Client: My target is the biotin carboxyl carrier protein of acetyl-CoA carboxylase, from the Bacteroidota/Chlorobiota group: MEEKAKKPRFKSITVDETTYKTYTTKKFDERKPWEPDNPFKMVTFIPGTILKIFVKEGQEVKKGDTLLILEAMKMENEILAEINAKVKKIHAKVGDKIPKDYLFIEFE

My starting nanobody is: EVQLVESGGGLVQPGGSLTLSCAASGFSSGFYAMAWYRQAPGKKRELVAGIIRNVLRRYMDSVKGRFTISRDNAKNSVYLQMNSLRAEDTAVYYCAANQNGYNFEEEDIDYWGQGTLVTVSS

Predicted complex (target, then binder):
């Protein structure tokens, strides 16, 4: 009777997985169709605290360059550039506590 | 039939360097996360370094600045460059991979290699 539309809250069970976008209902006003990973927009997939930022707006980076250090799960994590690009905007500061799925760097 | 095959282990002097390689086969879509663990005699296996996609790297404290993890997704391979080796780095090093998880807890690892021995000794 009850449909199995009780879609495995598995998306919610794996809410700490960041490879998929949750279907949370936020942003209805500007909602786009599903967006795959966009290397020009760096989004966190774990919550944490920004410890260091190594780049500035306007700086060119190469794939593999360390962009910042995020403290998460009680350890320091190096966050790396996925592409060769120029930093367009940095939405985070050292000391910020950022949530999962936060856009912290845009590239052009 | 996923297989992870490590190579590059061996005997090295203190202060020396080694590069470990791990090649993955039997899996067409790649891995979300890959890692190196190590196990010294009589000790539990511990995470040495992990890399998620090409976006996030983490290291155990004792190897920071000496070891570098990297991966080549086109070759389904992960590498561990080990510099300034010390006697306490002596262990069997295991390649590990997760298909969909980013968790580096040992019990959550999907696939393990057979290990490659690294001995740091005069």
């Amino acid at each position: 009777m009850e449909e199995k539309a009780k879609k495995p809250r598995f998306k919610s069970i794996t809410v700490d997985e960041t490879t998929y976008k949750t279907y949370t209902t936020k942003k209805f006003d500007e909602r786009k169709p599903w967006e795959p990973d966009n290397p020009f927009k760096m989004v966190t997939f774990i919550p944490g605290t920004i410890l260091k930022i190594f780049v500035k707006e306007g700086q060119e980076v190469k794939k593999g360059d360390t962009l910042l250090i995020l403290e998460a799960m009680k350890m320091e994590n190096e966050i790396l550039a996925e592409i060769n690009a120029k930093v367009k905007k940095i939405h985070a500061k050292v000391g910020d506590k950022i949530p999962k799925d936060y856009l912290f760097i845009e590239f052009e | 039939e996923v297989q992870l095959v490590e190579s590059g282990g061996g005997l090295v002097q203190p202060g020396g360097s080694l590069t470990l390689s791990c090649a993955a086969s039997g899996f067409s879509s790649g891995f979300y996360a890959m890692a190196w663990y190590r196990q010294a005699p009589g000790k539990k296996r511990e995470l040495v370094a992990g890399i998620i996609r090409n976006v996030l790297r983490r290291y155990m404290d004792s190897v920071k600045g000496r070891f570098t993890i990297s991966r080549d997704n086109a070759k389904n391979s992960v590498y561990l460059q080990m510099n300034s080796l010390r006697a306490e780095d002596t262990a069997v090093y295991y390649c590990a991979a997760n298909q969909n998880g980013y968790n580096f807890e040992e019990e959550d690892i999907d696939y393990w290699g057979q290990g490659t021995l690294v001995t740091v000794s005069s």

How does it sit?

Consultant: All structures here are modelled, and binding effects are predicted from them, not measured. Numbering is sequential along each chain. The binder's CDR2 lies along a target strand, with V55 and R57 making backbone hydrogen bonds to target L80 and E78. Binder I52, V55 and L56 gather around target F45, while binder R58 meets target M75 and binder Y102 meets target I46. Binder R57 and K64 form salt bridges with target E78 and E76.

Client: For the first round, how would you characterise the binder mutations N54T/R58Y/Y102L?

Consultant: Strongly unfavourable: predicted binding suffers. In the starting design, our reference, N54 grazes target L80 and A81, while R58 and Y102 cover hydrophobic side chains. The variant has no reliable pose, so I cannot single out a cause.

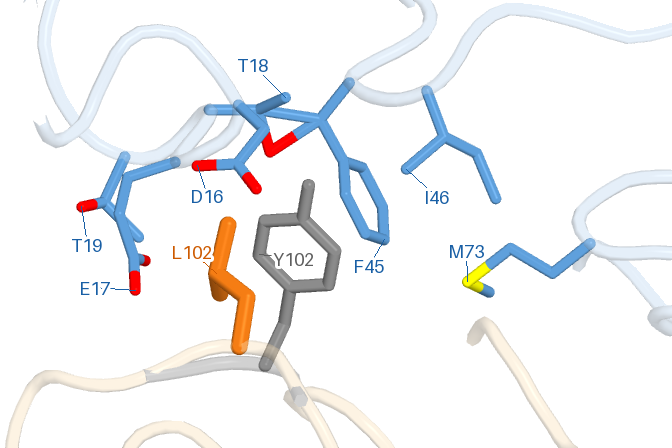
Y102L on the earlier pose, with the old side chain gray, the new orange, and target residues including F45 and I46 blue. Here and below, any dashes link polar atoms that lie close in one sampled model; only those that persist from model to model count as bonds in the text.

Client: Up, down or flat for R58Y/I109M?

Consultant: Up, by prediction, making this the reference. Tyrosine keeps arginine's contact with target M75, and aromatic rings often suit methionine. CDR3 position 109 makes no lasting contact either way. The pose shifts and binder Y102 gains target F45, but neither mutation is isolated.

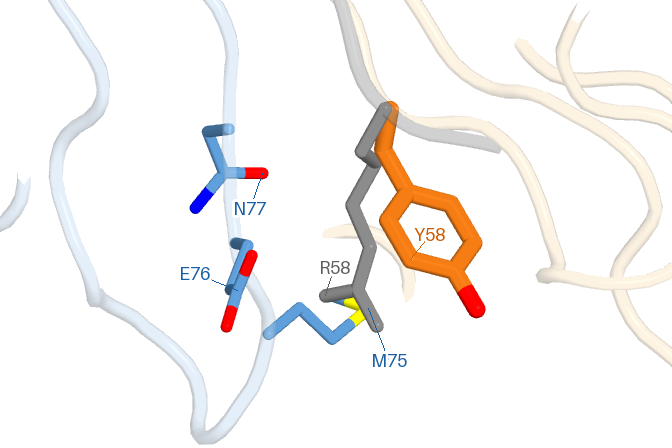
R58Y near target M75, E76 and N77, with the old binder on the new pose.

Client: How would you categorise N54D/N100T/Y102D?

Consultant: Affinity-enhancing in the model, and all three carry forward. Position 54 still grazes target L80, and CDR3 position 100 stays out of steady contact. D102 trades tyrosine's packing for light touches on target I46 and M73. Binder R53 now reaches target F45, so repositioning may explain the gain.

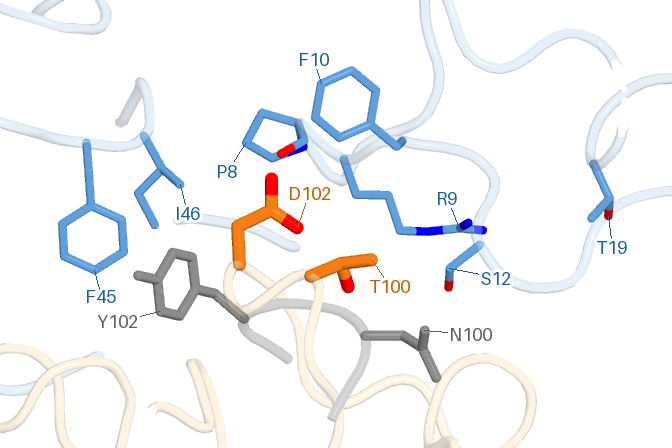
Y102D and N100T, with target residues including R9, F45 and I46.

Client: Does Y58R/N103T strengthen the hold?

Consultant: No, predicted binding gets much weaker. Arginine contacts target M75 and adds N77, while CDR3 position 103 loses its faint touch on target M73. Losing the ring may matter, though this pair alone cannot establish that.

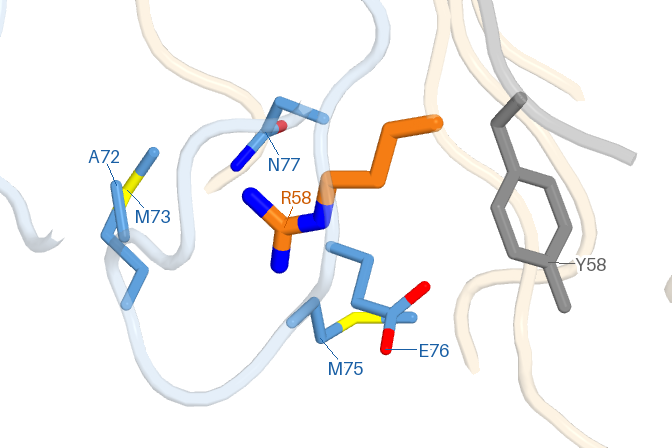
Y58R beside target M75 and N77.

Client: Should I expect I52M/R57K to boost binding?

Consultant: No, expect a steep decline, with no dependable pose. Binder I52 rests on target F45. R57 hydrogen-bonds to target T66, pairs with E78 and lies against L80. Lysine keeps the charge but may not reproduce that network, and flexible methionine could also be responsible.

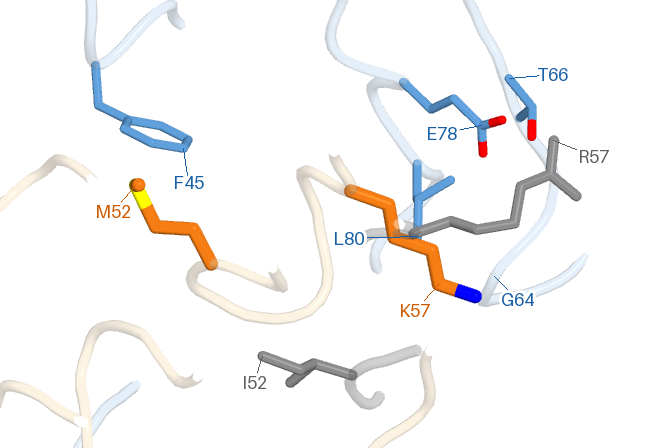
R57K and I52M, with target F45, T66, E78 and L80.

Client: What is the effect of Q99K?

Consultant: Unfavourable: computed binding suffers. The pose moves, but neither side chain at this CDR3 position steadily touches the target, so the contacts offer no explanation.

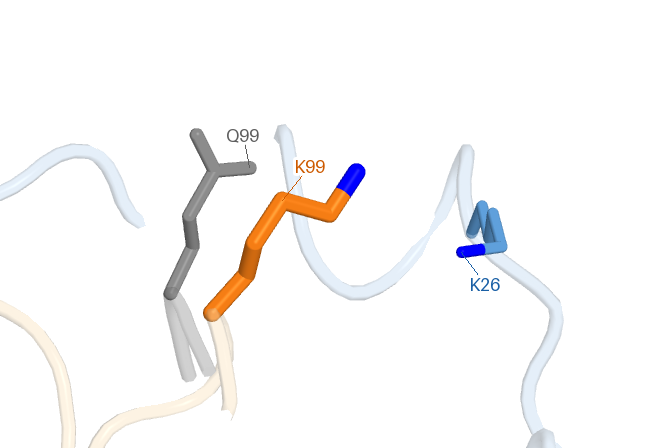
Q99K and target K26, with the old binder on the new pose.

Client: Up, down or flat for N103T alone?

Consultant: Flat, by prediction, so the reference stays. Both side chains just brush target M73. That points to Y58R as the likely cause of the loss in the fourth round.

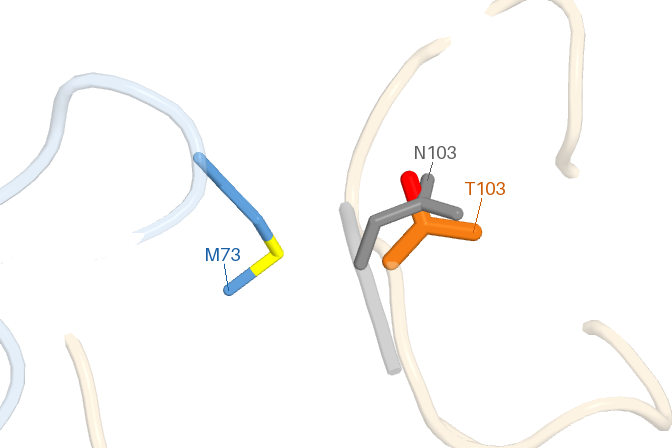
N103T near target M73, with the old binder on the new pose.

Client: Which category fits R53K/L56V/D110L?

Consultant: Sharply affinity-reducing in the model, which finds no trustworthy pose. R53 contacts target F45, and L56 nestles among target F45, I46, N77 and I79. D110, in CDR3, has no steady partner. Shortening the two CDR2 side chains may loosen the packing, but the effects cannot be separated.

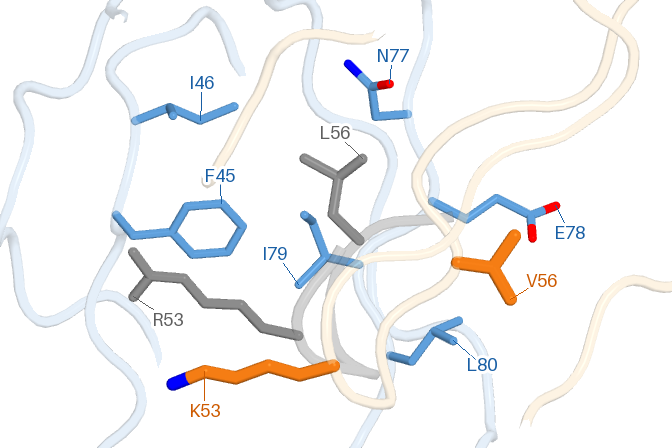
L56V and R53K on the earlier pose, near target F45, I46 and I79.

Client: Does I52V/D54F/R57Q tighten binding?

Consultant: No, it is predicted to be far weaker, and the pose is uncertain. Valine trims a side chain touching target F45, phenylalanine adds bulk near target L80, and glutamine removes the charge that pairs with target E78. Any of these could contribute.

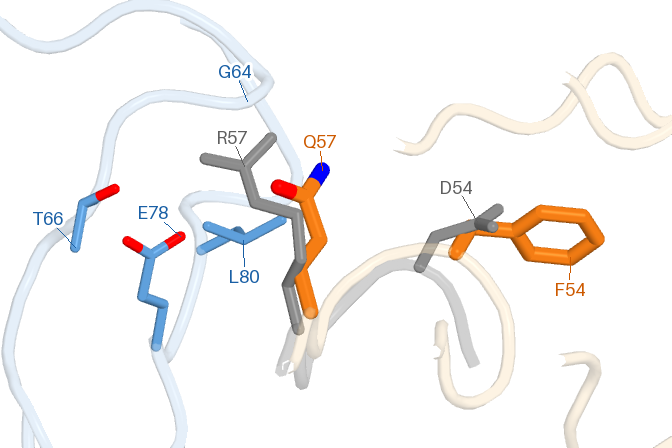
R57Q and D54F on the earlier pose, near target T66, E78 and L80.

Client: Is a boost likely from Y58R/D102Y/N103S?

Consultant: No, expect a large decline. R58 keeps target M75 and hydrogen-bonds to N77, Y102 regains target F45, and binder D54 gains a salt bridge to target K63. However, binder R53 leaves F45, and position 103 loses its brush with target M73. The new contacts apparently cannot offset what is given up, including the ring at 58.

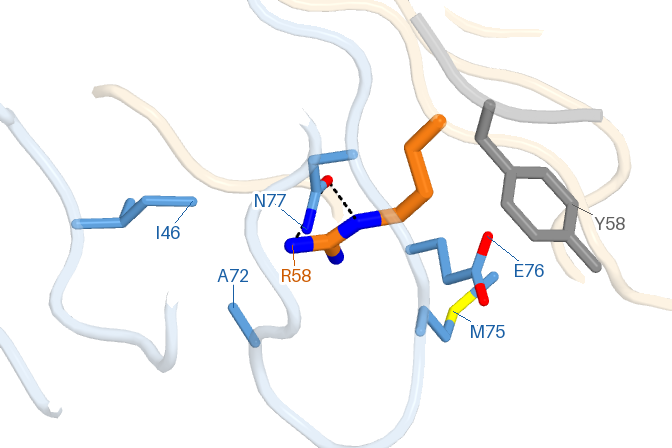
Y58R with target residues including M75 and N77.

Client: How would you characterise Y32N?

Consultant: Favourable: predicted binding improves, and this becomes the reference. The pose shifts, but this CDR1 position has no steady target contact before or after, leaving the gain unexplained.

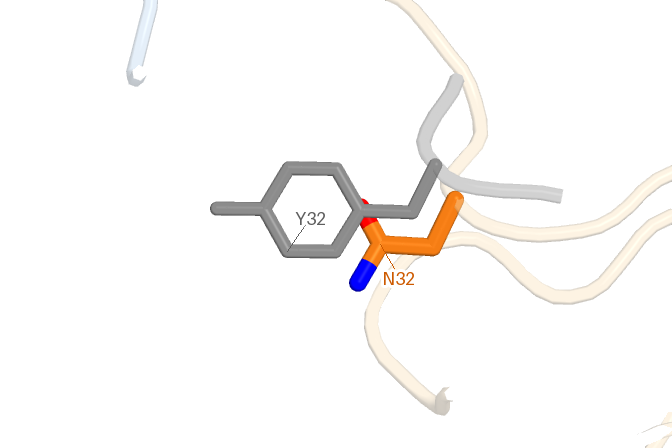
Y32N, with no target residue close enough to draw.

Client: Up, down or flat for L56S/Y58W?

Consultant: Far down in the prediction, without a credible pose. Small, polar serine is unlikely to replace leucine against target F45, N77 and I79. That confounds any judgement of tryptophan as a substitute for tyrosine against target M75.

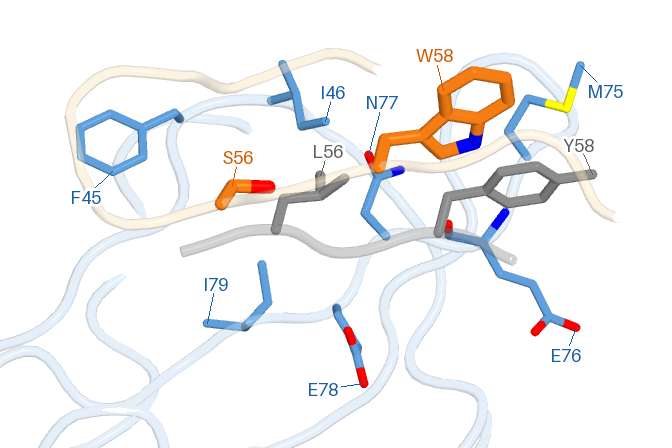
L56S and Y58W near target F45, M75, N77 and I79.

Client: How would you classify V55Y/L56S/Y58V?

Consultant: Strongly affinity-reducing, as modelled. Y55 keeps valine's contacts and adds target M42, I79 and a hydrogen bond to the V43 backbone. V58 touches target M75 and N77, and binder D54 pairs with target K63. But S56 retains only target I79, and binder R57 stops packing against target E78. The additions seem unable to compensate for thinner packing along positions 56 to 58.

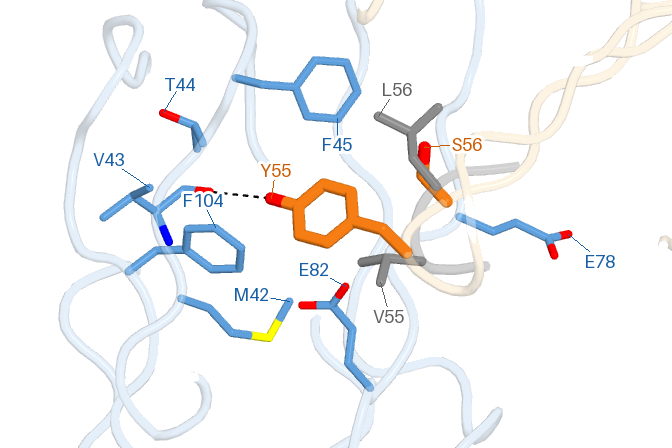
V55Y and L56S near target M42, V43 and F45, with the old binder on the new pose.

Client: Does D54G/Y58D strengthen the grip?

Consultant: No, computed binding is much weaker, with no settled pose. Glycine removes the side chain grazing target L80 and may loosen the loop. Aspartate replaces the ring on target M75 with a negative charge, plausibly unwelcome near target E76.

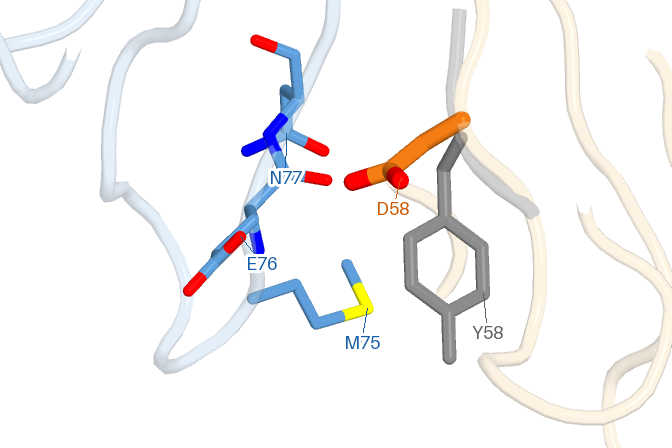
Y58D on the earlier pose, beside target M75, E76 and N77.

Client: Should I expect a boost from Q99E/D102Y?

Consultant: No, expect a decline. E99 gains only a glancing contact with target K6. In the current reference, D102 already lies against target F45, so tyrosine adds no new partner. The contacts do not reveal which mutation hurts.

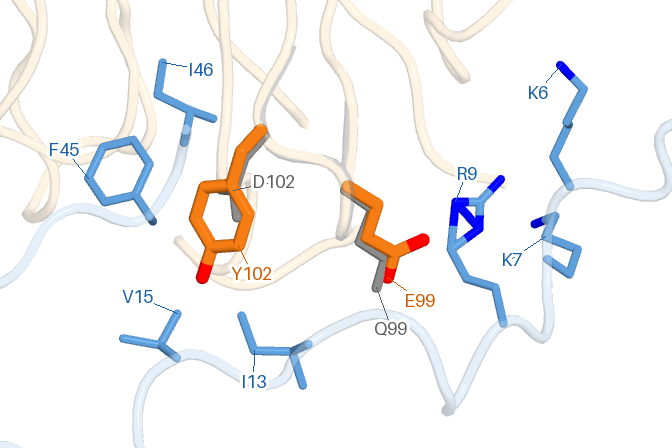
D102Y and Q99E with target K6, F45 and I46, the old binder laid on the new pose.

Client: What is the effect of Y58M?

Consultant: Very unfavourable: predicted binding suffers, although methionine keeps target M75 and adds N77. This single mutation suggests that tyrosine's flat ring, or its hydroxyl, supplies something a flexible hydrophobic chain cannot.

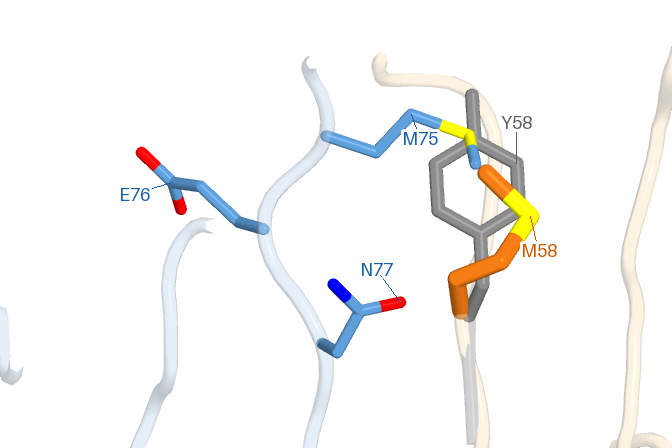
Y58M beside target M75, E76 and N77.

Client: Up, down or flat for N103T/F104L?

Consultant: Up in the model, giving a new reference. Position 103 still skims target M73. In CDR3, L104 settles against target M75, which phenylalanine only grazes, and binder framework residue L47 joins it as the pose shifts. Since N103T alone is neutral on an earlier reference, F104L is the likelier contributor.

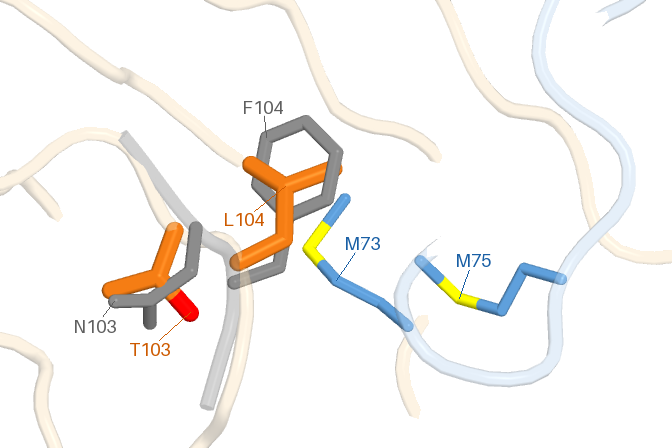
F104L and N103T near target M73 and M75, with the old binder on the new pose.

Client: Does L56Q strengthen binding?

Consultant: No, predicted binding weakens greatly, and no convincing pose remains. Here leucine sits among target I46, M73, N77 and I79. A polar amide probably fits poorly in those largely hydrophobic surroundings.

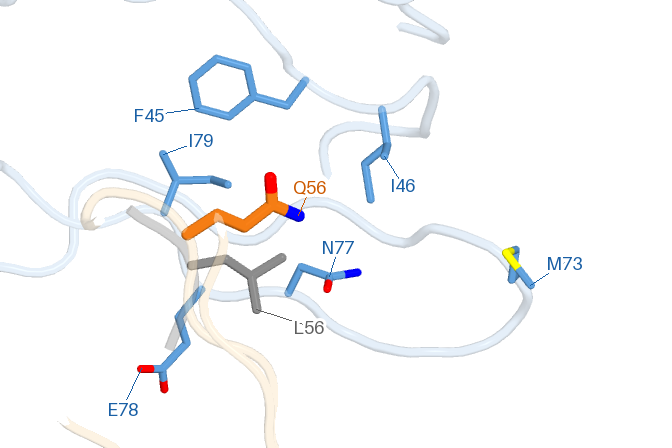
L56Q among target I46, M73, N77 and I79.

Client: Which design comes out best overall?

Consultant: The one carrying Y32N/N54D/R58Y/N100T/Y102D/N103T/F104L/I109M, predicted to bind far better than the start, with a confidently modelled interface: EVQLVESGGGLVQPGGSLTLSCAASGFSSGFNAMAWYRQAPGKKRELVAGIIRDVLRYYMDSVKGRFTISRDNAKNSVYLQMNSLRAEDTAVYYCAANQTGDTLEEEDMDYWGQGTLVTVSS

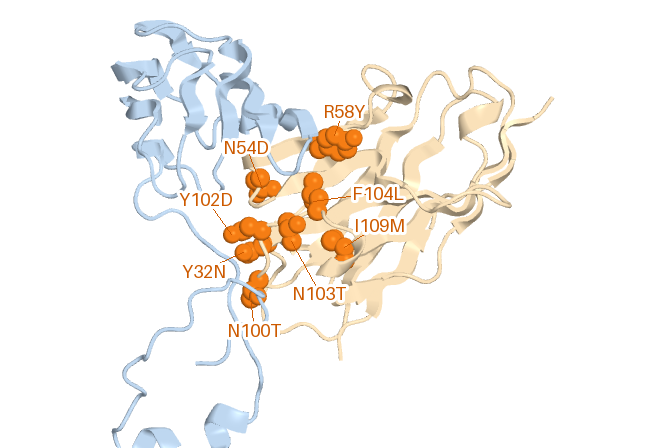
The final complex, with the target pale blue, the binder pale orange and side chains that differ from the start as orange spheres.

Client: So what does this target want from a binder?

Consultant: The predictions favour a CDR2 that pairs its backbone with target L80 and E78 through V55 and R57, with the arginine also forming a salt bridge to E78. Around that pairing, they favour covering two hydrophobic spots: target F45 with binder I52, R53, V55 and D102, and target M75 with binder L47, Y58 and L104.

The clearest preferences are leucine at binder position 56 and tyrosine at 58. Support for keeping I52, R53, V55 and R57 comes only from combined mutations, as does the preference for aspartate at 102 and leucine at 104. Asparagine at 32 is favoured without an evident contact. Avoid polar replacements at 56 and flexible or charged ones at 58, and do not assume that extra contacts mean better predicted binding.